# Fitting a nanobody to an acidic, aromatic surface

How does a binder cover oily side chains when charged ones sit right beside them? Burying the first is favorable, while burying the second without a partner is costly. That is the problem posed by our target, a DUF4258 domain-containing protein from Sphingomonadaceae, whose helices mix aromatic rings with carboxylates. Every structure and outcome here is a computed prediction, not a measurement.

Target: MIAFDIDDAGIHTRGRSSLTRHARQRMKDRSIPLSIIEALLDFGERMPCGNGTETCFFTKKSWRHFAAYLGLEARYFERYRSVYVVVANDGEVITTCWRH

Starting nanobody: QVQLQESGGGLVQPGGSLRLSCAASGFTFSPYAMGWFRQAPGKEREFVAASRFFPPGTNYADSVKGRFTISTDNAKNTVYLQMNSLNSGDTAVYYCAASYSFRALRFEAGYFDYWGQGTQVTVSS

Predicted starting complex, target first:
């Protein structure tokens, strides 16, 4: 898949991360927009998983910071508040999902 | 690889109209936004018009409101710019641009990562 390698087209997390093939498939299967992955990497809180990866997710505070950036548009993103990503040590996004 | 290809530029008299097209290919996911910027000789690249995919919406630079209309054909991954009532101030190279970033909601060139080669629009009196 040509767009799998987002690095050639300018990394969408502003040069910070790439997505595994697994993560890309999960985004598609779970209807999670790439811009939400970016928001999580930029605003989200991180918690180590104990196996060399981190879970990145919104807290009440981090969501408020993201929402402040969005202004009035924040209401359209509210549904994504429960999304999280798992990130490897090298910064690569391994997977993403809705939490509960 | 992601490619944006503009067409429809040309020479037009003041008061005339042109329609620019931008064909997009190679995107795995829908961009957050696609739109048009322009650059006149000796000036910085400036925002013209953009369309967001979520939330759906359009935005225009004040200098083109009421004269230019952006539209999309999602089936063809194509963005159009209908330019009416053209004047000499509209002379520039017009660039199609796209972004996956939510920061593109600010419509600043630095938040757009994908660019076409540009198409010249010349309005001559």
């Amino acid at each position: 898949m040509i767009a799998f390698d987002i690095d050639d087209a300018g990394i969408h997390t502003r040069g910070r991360s790439s997505l595994t093939r697994h993560a890309r498939q999960r985004m598609k299967d779970r209807s999670i927009p790439l811009s939400i992955i970016e928001a999580l990497l930029d605003f989200g809180e991180r918690m180590p998983c104990g196996n060399g990866t981190e879970t990145c997710f919104f807290t009440k505070k981090s969501w408020r910071h993201f929402a402040a950036y969005l202004g009035l548009e924040a209401r359209y993103f509210e549904r994504y508040r429960s999304v999280y990503v798992v990130v490897a040590n090298d910064g690569e996004v391994i997977t993403t999902c809705w939490r509960h | 690889q992601v490619q944006l290809q503009e067409s429809g530029g040309g020479l037009v008299q003041p008061g005339g109209s042109l329609r620019l097209s931008c064909a997009a290919s190679g995107f795995t996911f829908s961009p957050y936004a696609m739109g048009w910027f322009r650059q006149a000789p000796g000036k910085e690249r400036e925002f013209v018009a953009a369309s967001r995919f979520f939330p759906p919406g359009t935005n225009y630079a004040d200098s083109v409101k009421g004269r230019f209309t952006i539209s999309t054909d999602n089936a063809k991954n194509t963005v159009y710019l209908q330019m009416n009532s053209l004047n000499s101030g509209d002379t520039a190279v017009y660039y199609c641009a796209a972004s996956y970033s939510f920061r593109a909601l600010r419509f600043e060139a630095g938040y757009f990562d994908y660019w076409g080669q540009g198409t010249q629009v010349t309005v001559s009196s």

Residues are numbered sequentially along each chain, without an antibody numbering scheme. Substitutions are always in the binder, and each candidate is built on the running best.

## CDR3 and its neighboring loops

Problem: Where does the F27W + F102Y variant land relative to the starting design?

Solution: Above it in predicted affinity, so both substitutions carry forward. In CDR3, Tyr102 keeps phenylalanine's packing against target Glu38, Ala39, Phe43, Phe66 and Tyr69, and adds a hydrogen bond to Asp42. A ring tipped with a hydroxyl plausibly suits this mixed pocket. CDR1 position 27 makes no steady contact either way, though its contribution cannot be excluded.

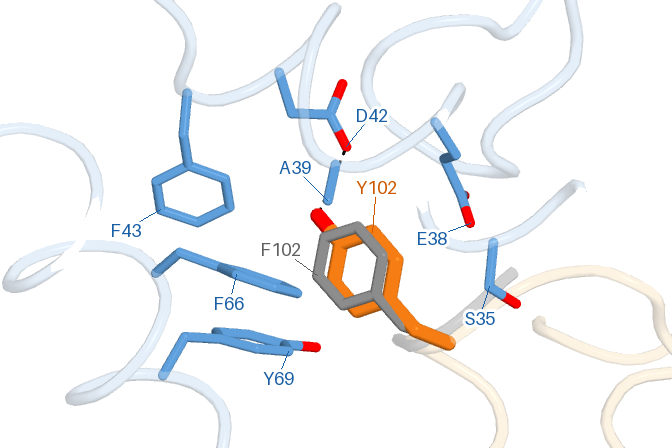
F102Y near target Glu38, Asp42 and Tyr69, with the old side chain gray, the new one orange and target residues blue. Each close-up shows one of several predicted models, with close polar atoms joined by dashes; the text follows the consensus of the predictions, so the two can differ.

Problem: Could Y100F + S101D cost the binder some of its grip?

Solution: Yes, the predicted grip loosens drastically, leaving no reliable pose. Binder Tyr100 had packed against target Phe4 and Leu34, and Ser101 had hydrogen-bonded to target Glu38. Aspartate would put negative charge beside negative charge, a likely culprit, although Tyr100 loses its hydroxyl too.

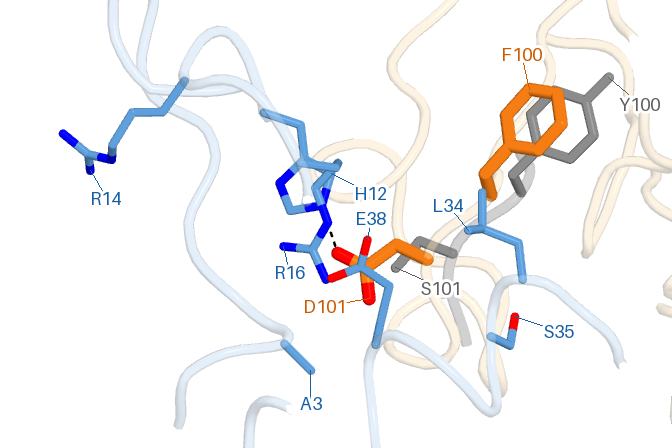
Y100F + S101D near target Leu34, Ser35 and Glu38.

Problem: Is R52Q + L105W a gain-of-affinity change?

Solution: No, it sharply reduces predicted affinity. Neutral glutamine gives up the salt bridge from CDR2's Arg52 to target Glu73. Trp105 spreads from target Leu70 onto Tyr69 and Glu73, while binder Arg106 loses its hydrogen bond to the target's Tyr69 backbone. The broader packing apparently fails to repay these polar losses.

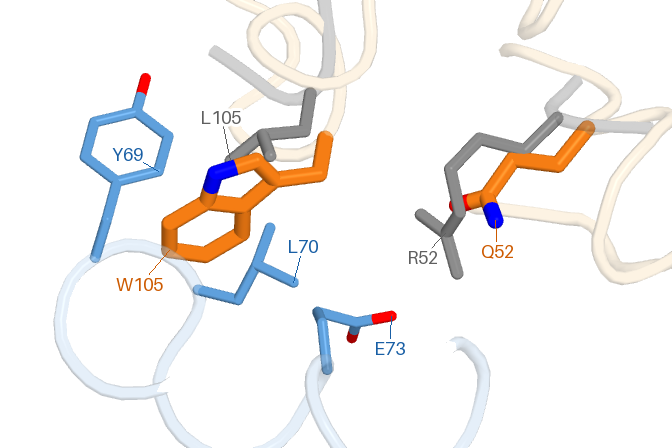
R52Q + L105W near target Tyr69, Leu70 and Glu73.

Problem: Is Y32A + S101T a stronger binder than the running best?

Solution: No, it is predicted to be weaker. Thr101 preserves serine's hydrogen bond to target Glu38, and CDR1's Tyr32 had only grazed target Ser35 and Phe77 before alanine withdrew from them. These small contact changes do not explain the decline well.

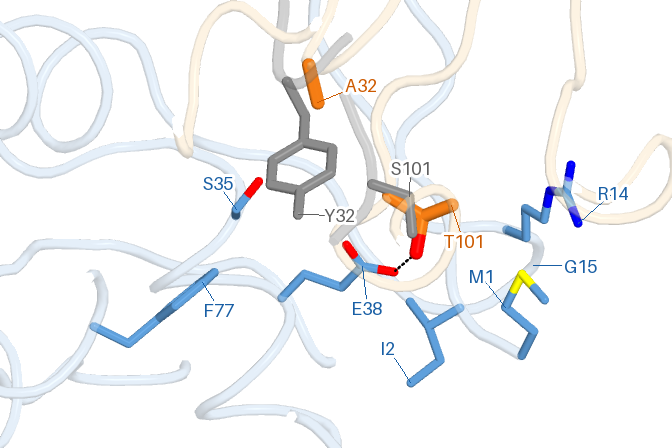
Y32A + S101T near target Ser35, Glu38 and Phe77.

## Aromatic side chains across the three loops

Problem: Where does F54G + S101D land relative to the running best?

Solution: Far below it in the prediction, with no trustworthy pose. Glycine removes the CDR2 ring that lay against target Pro33, Phe77 and Tyr80. Aspartate again replaces the binder's partner for target Glu38, so we cannot blame the missing ring alone.

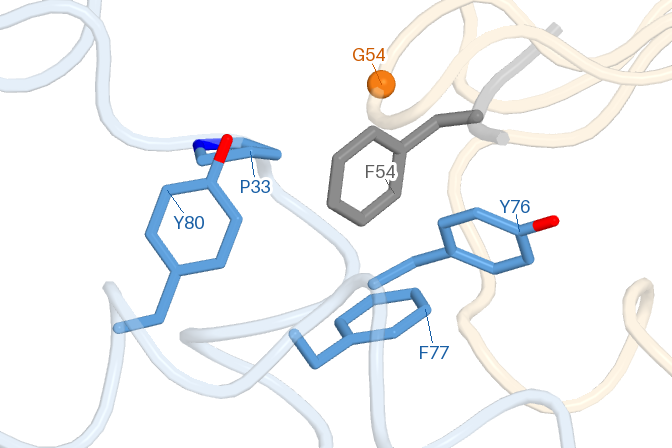
F54G near target Pro33, Phe77 and Tyr80.

Problem: Could F29Y + Y100V loosen the binder's hold?

Solution: Yes, the modelled hold loosens. The pose shifts, and CDR1 position 29 leaves target Arg24, Met27 and Lys28 for Leu34. Binder Val100 retains packing on target Leu34 and a backbone hydrogen bond to Ser35, but misses Phe4. Either loss of packing could matter.

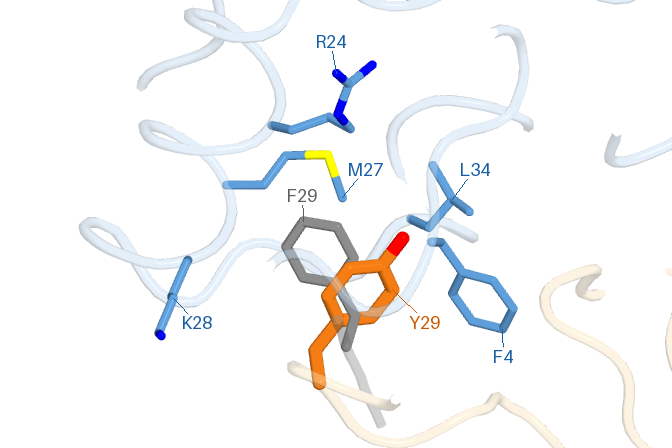
F29Y near target Arg24, Met27, Lys28 and Leu34.

Problem: Does Y100T + Y102L bring a gain in affinity?

Solution: No, predicted affinity plunges, and no dependable pose emerges. Both CDR3 rings go at once. Threonine offers less surface to target Phe4 and Leu34, while leucine has neither a flat face for the target's aromatic pocket nor a hydroxyl for Asp42.

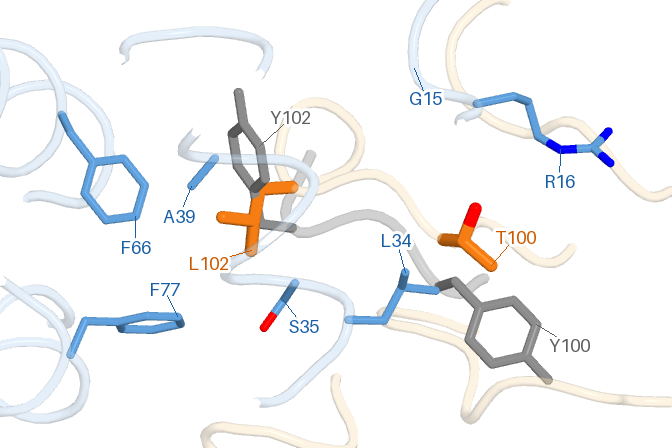
Y100T + Y102L near target Leu34, Ala39 and Phe66.

Problem: Does F29W + F54Y bind more strongly than the running best?

Solution: No, it is expected to bind more weakly. In a shifted pose, Trp29 keeps target Arg24 and Lys28 but trades Met27 for Ile11. Tyr54 keeps target Pro33 and loses Phe77 and Tyr80. Larger side chains need not pack more fully.

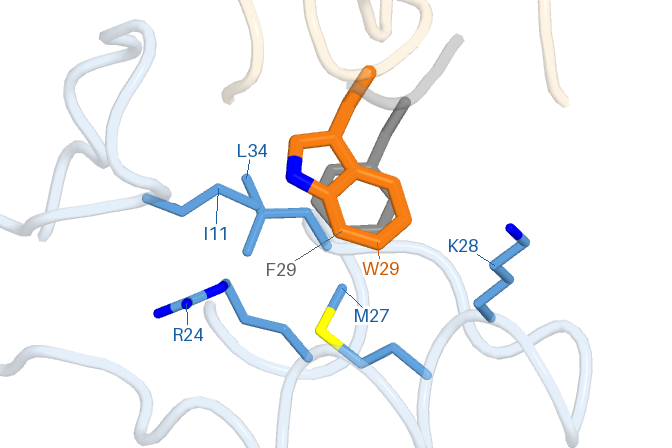
F29W near target Ile11, Arg24, Met27 and Lys28.

## CDR2 and the flanks of the interface

Problem: Where does G26D + P55I land relative to the running best?

Solution: Above it in predicted affinity, and both substitutions are kept. Proline touched target Tyr76, whereas Ile55 reaches Phe77 as well. Binder Pro56 joins in on Tyr76, and binder Phe29 and Phe54 pick up target Ile11 and Ser35, respectively. A branched hydrocarbon plausibly covers the target's rings better. CDR1 position 26 has no steady contact before or after, and its share is unknown.

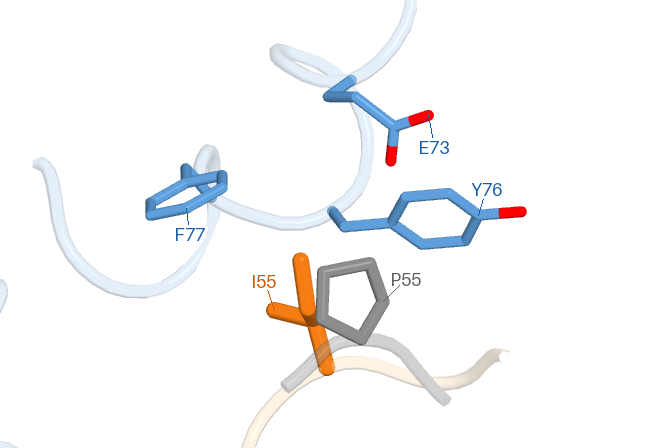
P55I near target Glu73, Tyr76 and Phe77.

Problem: Could F54Y + Y111D cost the binder some grip?

Solution: Yes, the computed grip slackens. Tyr54 hydrogen-bonds to target Ser35 but leaves Phe77 and Tyr80. In CDR3, Asp111 loses tyrosine's packing on target Met1, and binder Arg106 lets go of target Tyr69. The new hydrogen bond seems too little compensation.

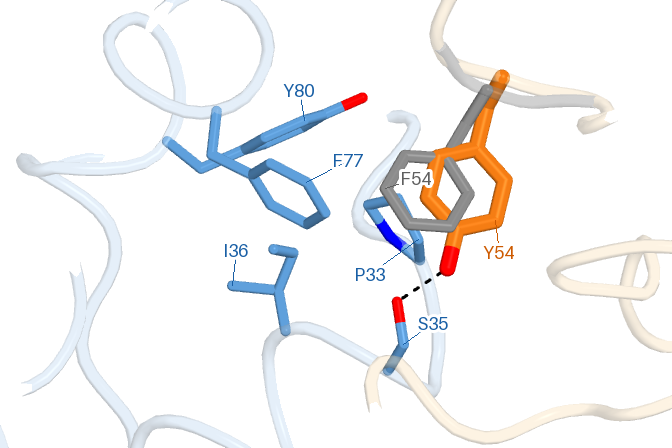
F54Y near target Pro33, Ser35, Phe77 and Tyr80.

Problem: Is Y100E + Y111E a gain-of-affinity change?

Solution: No, it greatly reduces predicted affinity. Glu100 still meets target Leu34 and Ser35 but loses Ile6, and Glu111 leaves target Met1. The pose shifts, pulling binder Phe29 off target Ile11, Arg24 and Met27. Carboxylates are probably poor replacements for rings against these oily side chains.

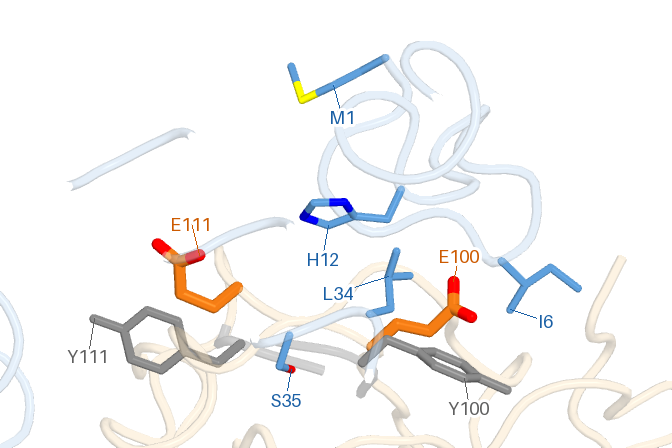
Y100E + Y111E near target Met1, Ile6 and Leu34.

Problem: Is F54E + Y111R a stronger binder than the running best?

Solution: No, it is predicted to be about equivalent, and is not kept. Glu54 holds target Pro33 and hydrogen-bonds to Ser35, giving up Phe77 and Tyr80, while Arg111 loses target Met1. New packing by binder Arg52 and Ile55 on target Glu73 may compensate. In this pairing, neither ring is indispensable.

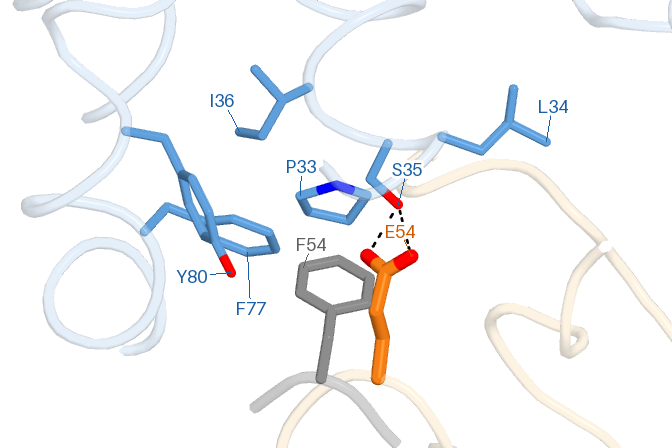
F54E near target Pro33, Ser35, Phe77 and Tyr80.

Problem: Where does Y32F + F54Y land relative to the running best?

Solution: Roughly on par in the prediction, so the running best stays. Tyr54 retains only target Pro33, but Phe32 settles onto target Ser35 and Phe77, which tyrosine merely brushed. One ring may be covering for the other, even as CDR3 loses its backbone hydrogen bonds to target Ser35.

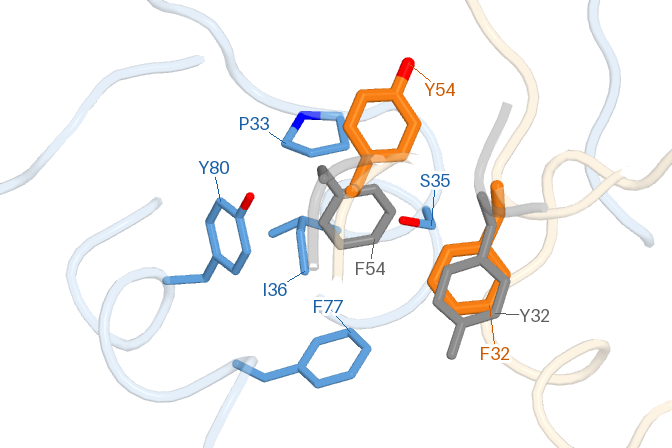
Y32F + F54Y near target Pro33, Ser35 and Phe77.

## The aromatic pocket and the CDR2 patch

Problem: Could Y102L + R106Y weaken the binder's grip?

Solution: Yes, the predicted grip weakens severely, with no credible pose. Leucine again removes the ring and hydroxyl from the pocket by target Phe66 and Asp42. Binder Arg106, which packed on and hydrogen-bonded to target Tyr69, is replaced too, so the blame may be shared.

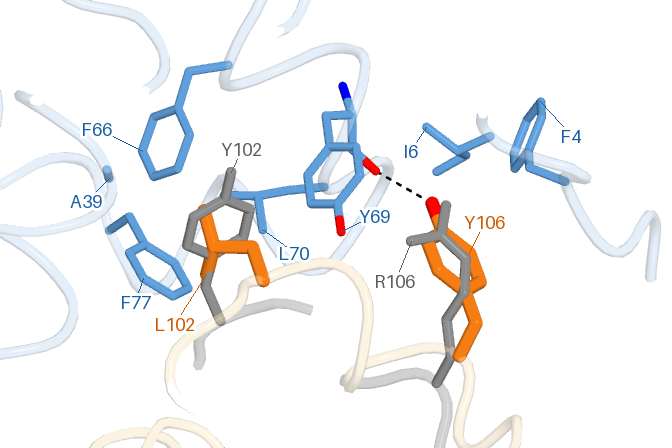
Y102L + R106Y near target Phe66, Tyr69 and Leu70.

Problem: Does F54G + Y102I improve affinity?

Solution: No, computed affinity falls steeply, and no convincing pose remains. Glycine has no side chain for target Pro33, Phe77 or Tyr80, and isoleucine cannot reproduce Tyr102's bond to target Asp42. Every aliphatic replacement at 102 has fared this way, suggesting that hydrophobicity is not enough, though each came with another substitution.

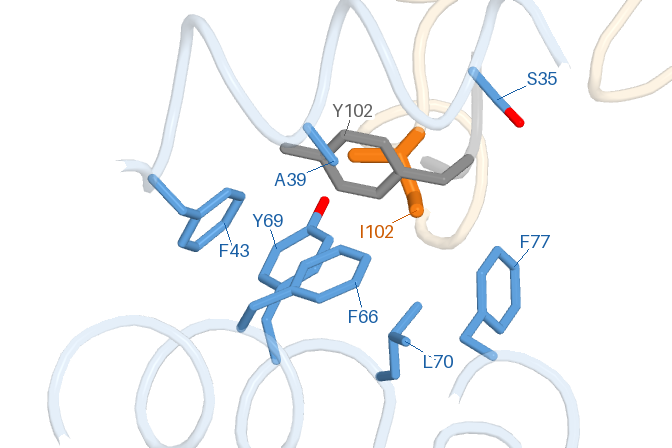
Y102I near target Ala39, Phe43, Phe66 and Tyr69.

Problem: Is Y102W + Y111Q a stronger binder than the running best?

Solution: No, it is modelled as weaker. Trp102 stays in the pocket and reaches target Leu70, but loses the hydrogen bonds to Asp42 and Ser35. Gln111 leaves target Met1, and binder Arg103 and Arg106 stop packing on target Tyr69. The larger ring may preserve the pose while disturbing its polar contacts.

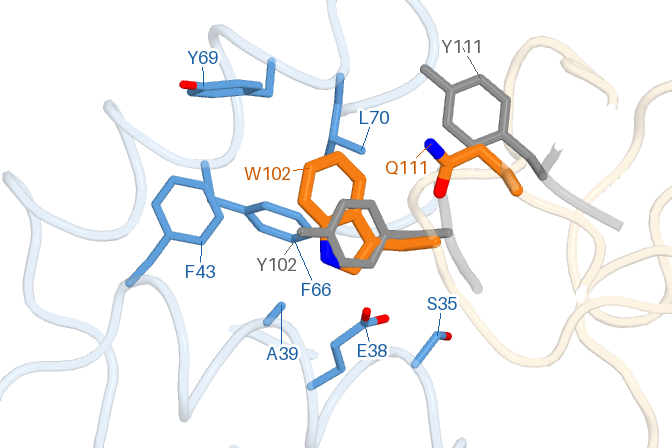
Y102W + Y111Q near target Glu38, Phe66, Tyr69 and Leu70.

Problem: Where does F54Y + I55P land relative to the running best?

Solution: Below it in predicted affinity. Tyr54 trades target Pro33 and Ser35 for Tyr76, hydrogen-bonding to its backbone. The restored Pro55 touches target Glu73, Tyr76 and Phe77, but binder Pro56 loses Tyr76, and CDR3 loses its backbone hydrogen bonds to target Ser35. The cost may lie in how the loops sit together.

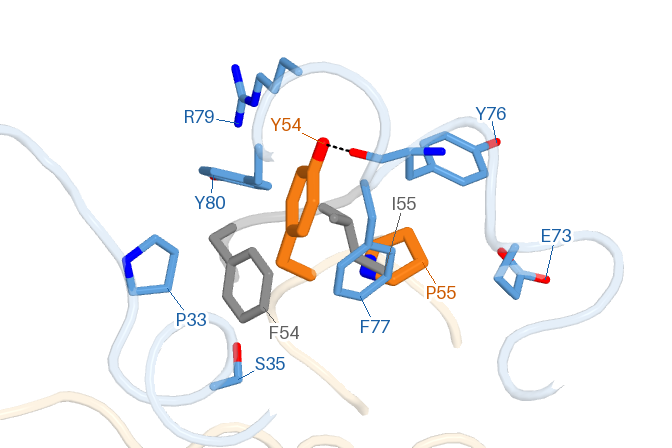
F54Y + I55P near target Pro33, Tyr76, Phe77 and Tyr80.

## What this target wants

The best design overall carries G26D + F27W + P55I + F102Y. It is predicted to bind far better than the start, with moderate confidence in the modelled interface.

Final nanobody: QVQLQESGGGLVQPGGSLRLSCAASDWTFSPYAMGWFRQAPGKEREFVAASRFFIPGTNYADSVKGRFTISTDNAKNTVYLQMNSLNSGDTAVYYCAASYSYRALRFEAGYFDYWGQGTQVTVSS

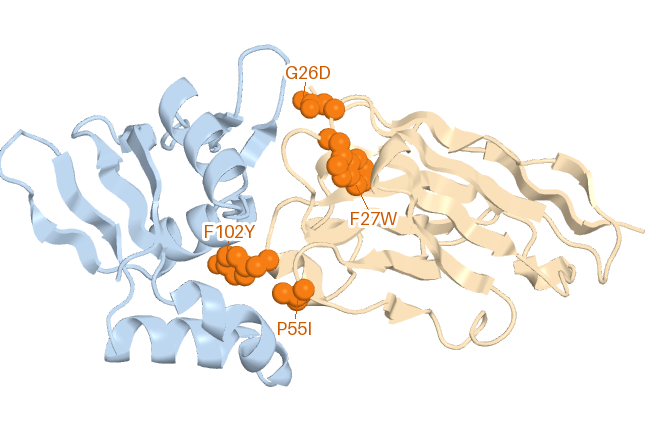
The final complex, with the target pale blue, the binder pale orange and side chains that differ from the start as orange spheres.

Because substitutions came in pairs, these preferences are inferences. In CDR3, the predictions favor tyrosine at 102, with its ring among target Phe43, Phe66 and Tyr69 and its hydroxyl toward Asp42. They also favor binder Tyr100 against target Ile6 and Leu34, and a small hydrogen-bond donor, Ser101, facing target Glu38. The favored design meets target Glu73, Asp42 and Tyr69 with binder Arg52, Arg103 and Arg106, respectively.

On the flanks, the predictions favor binder Phe29 against target Arg24, Met27 and Lys28, and Ile55 over target Tyr76 and Phe77. Binder Phe54 and Tyr111 are never bettered, but some pairings tolerate their replacement. The predictions disfavor acidic side chains at binder positions 100 and 101, aliphatic ones at 102, larger rings at 29 and the loss of Arg52's salt bridge.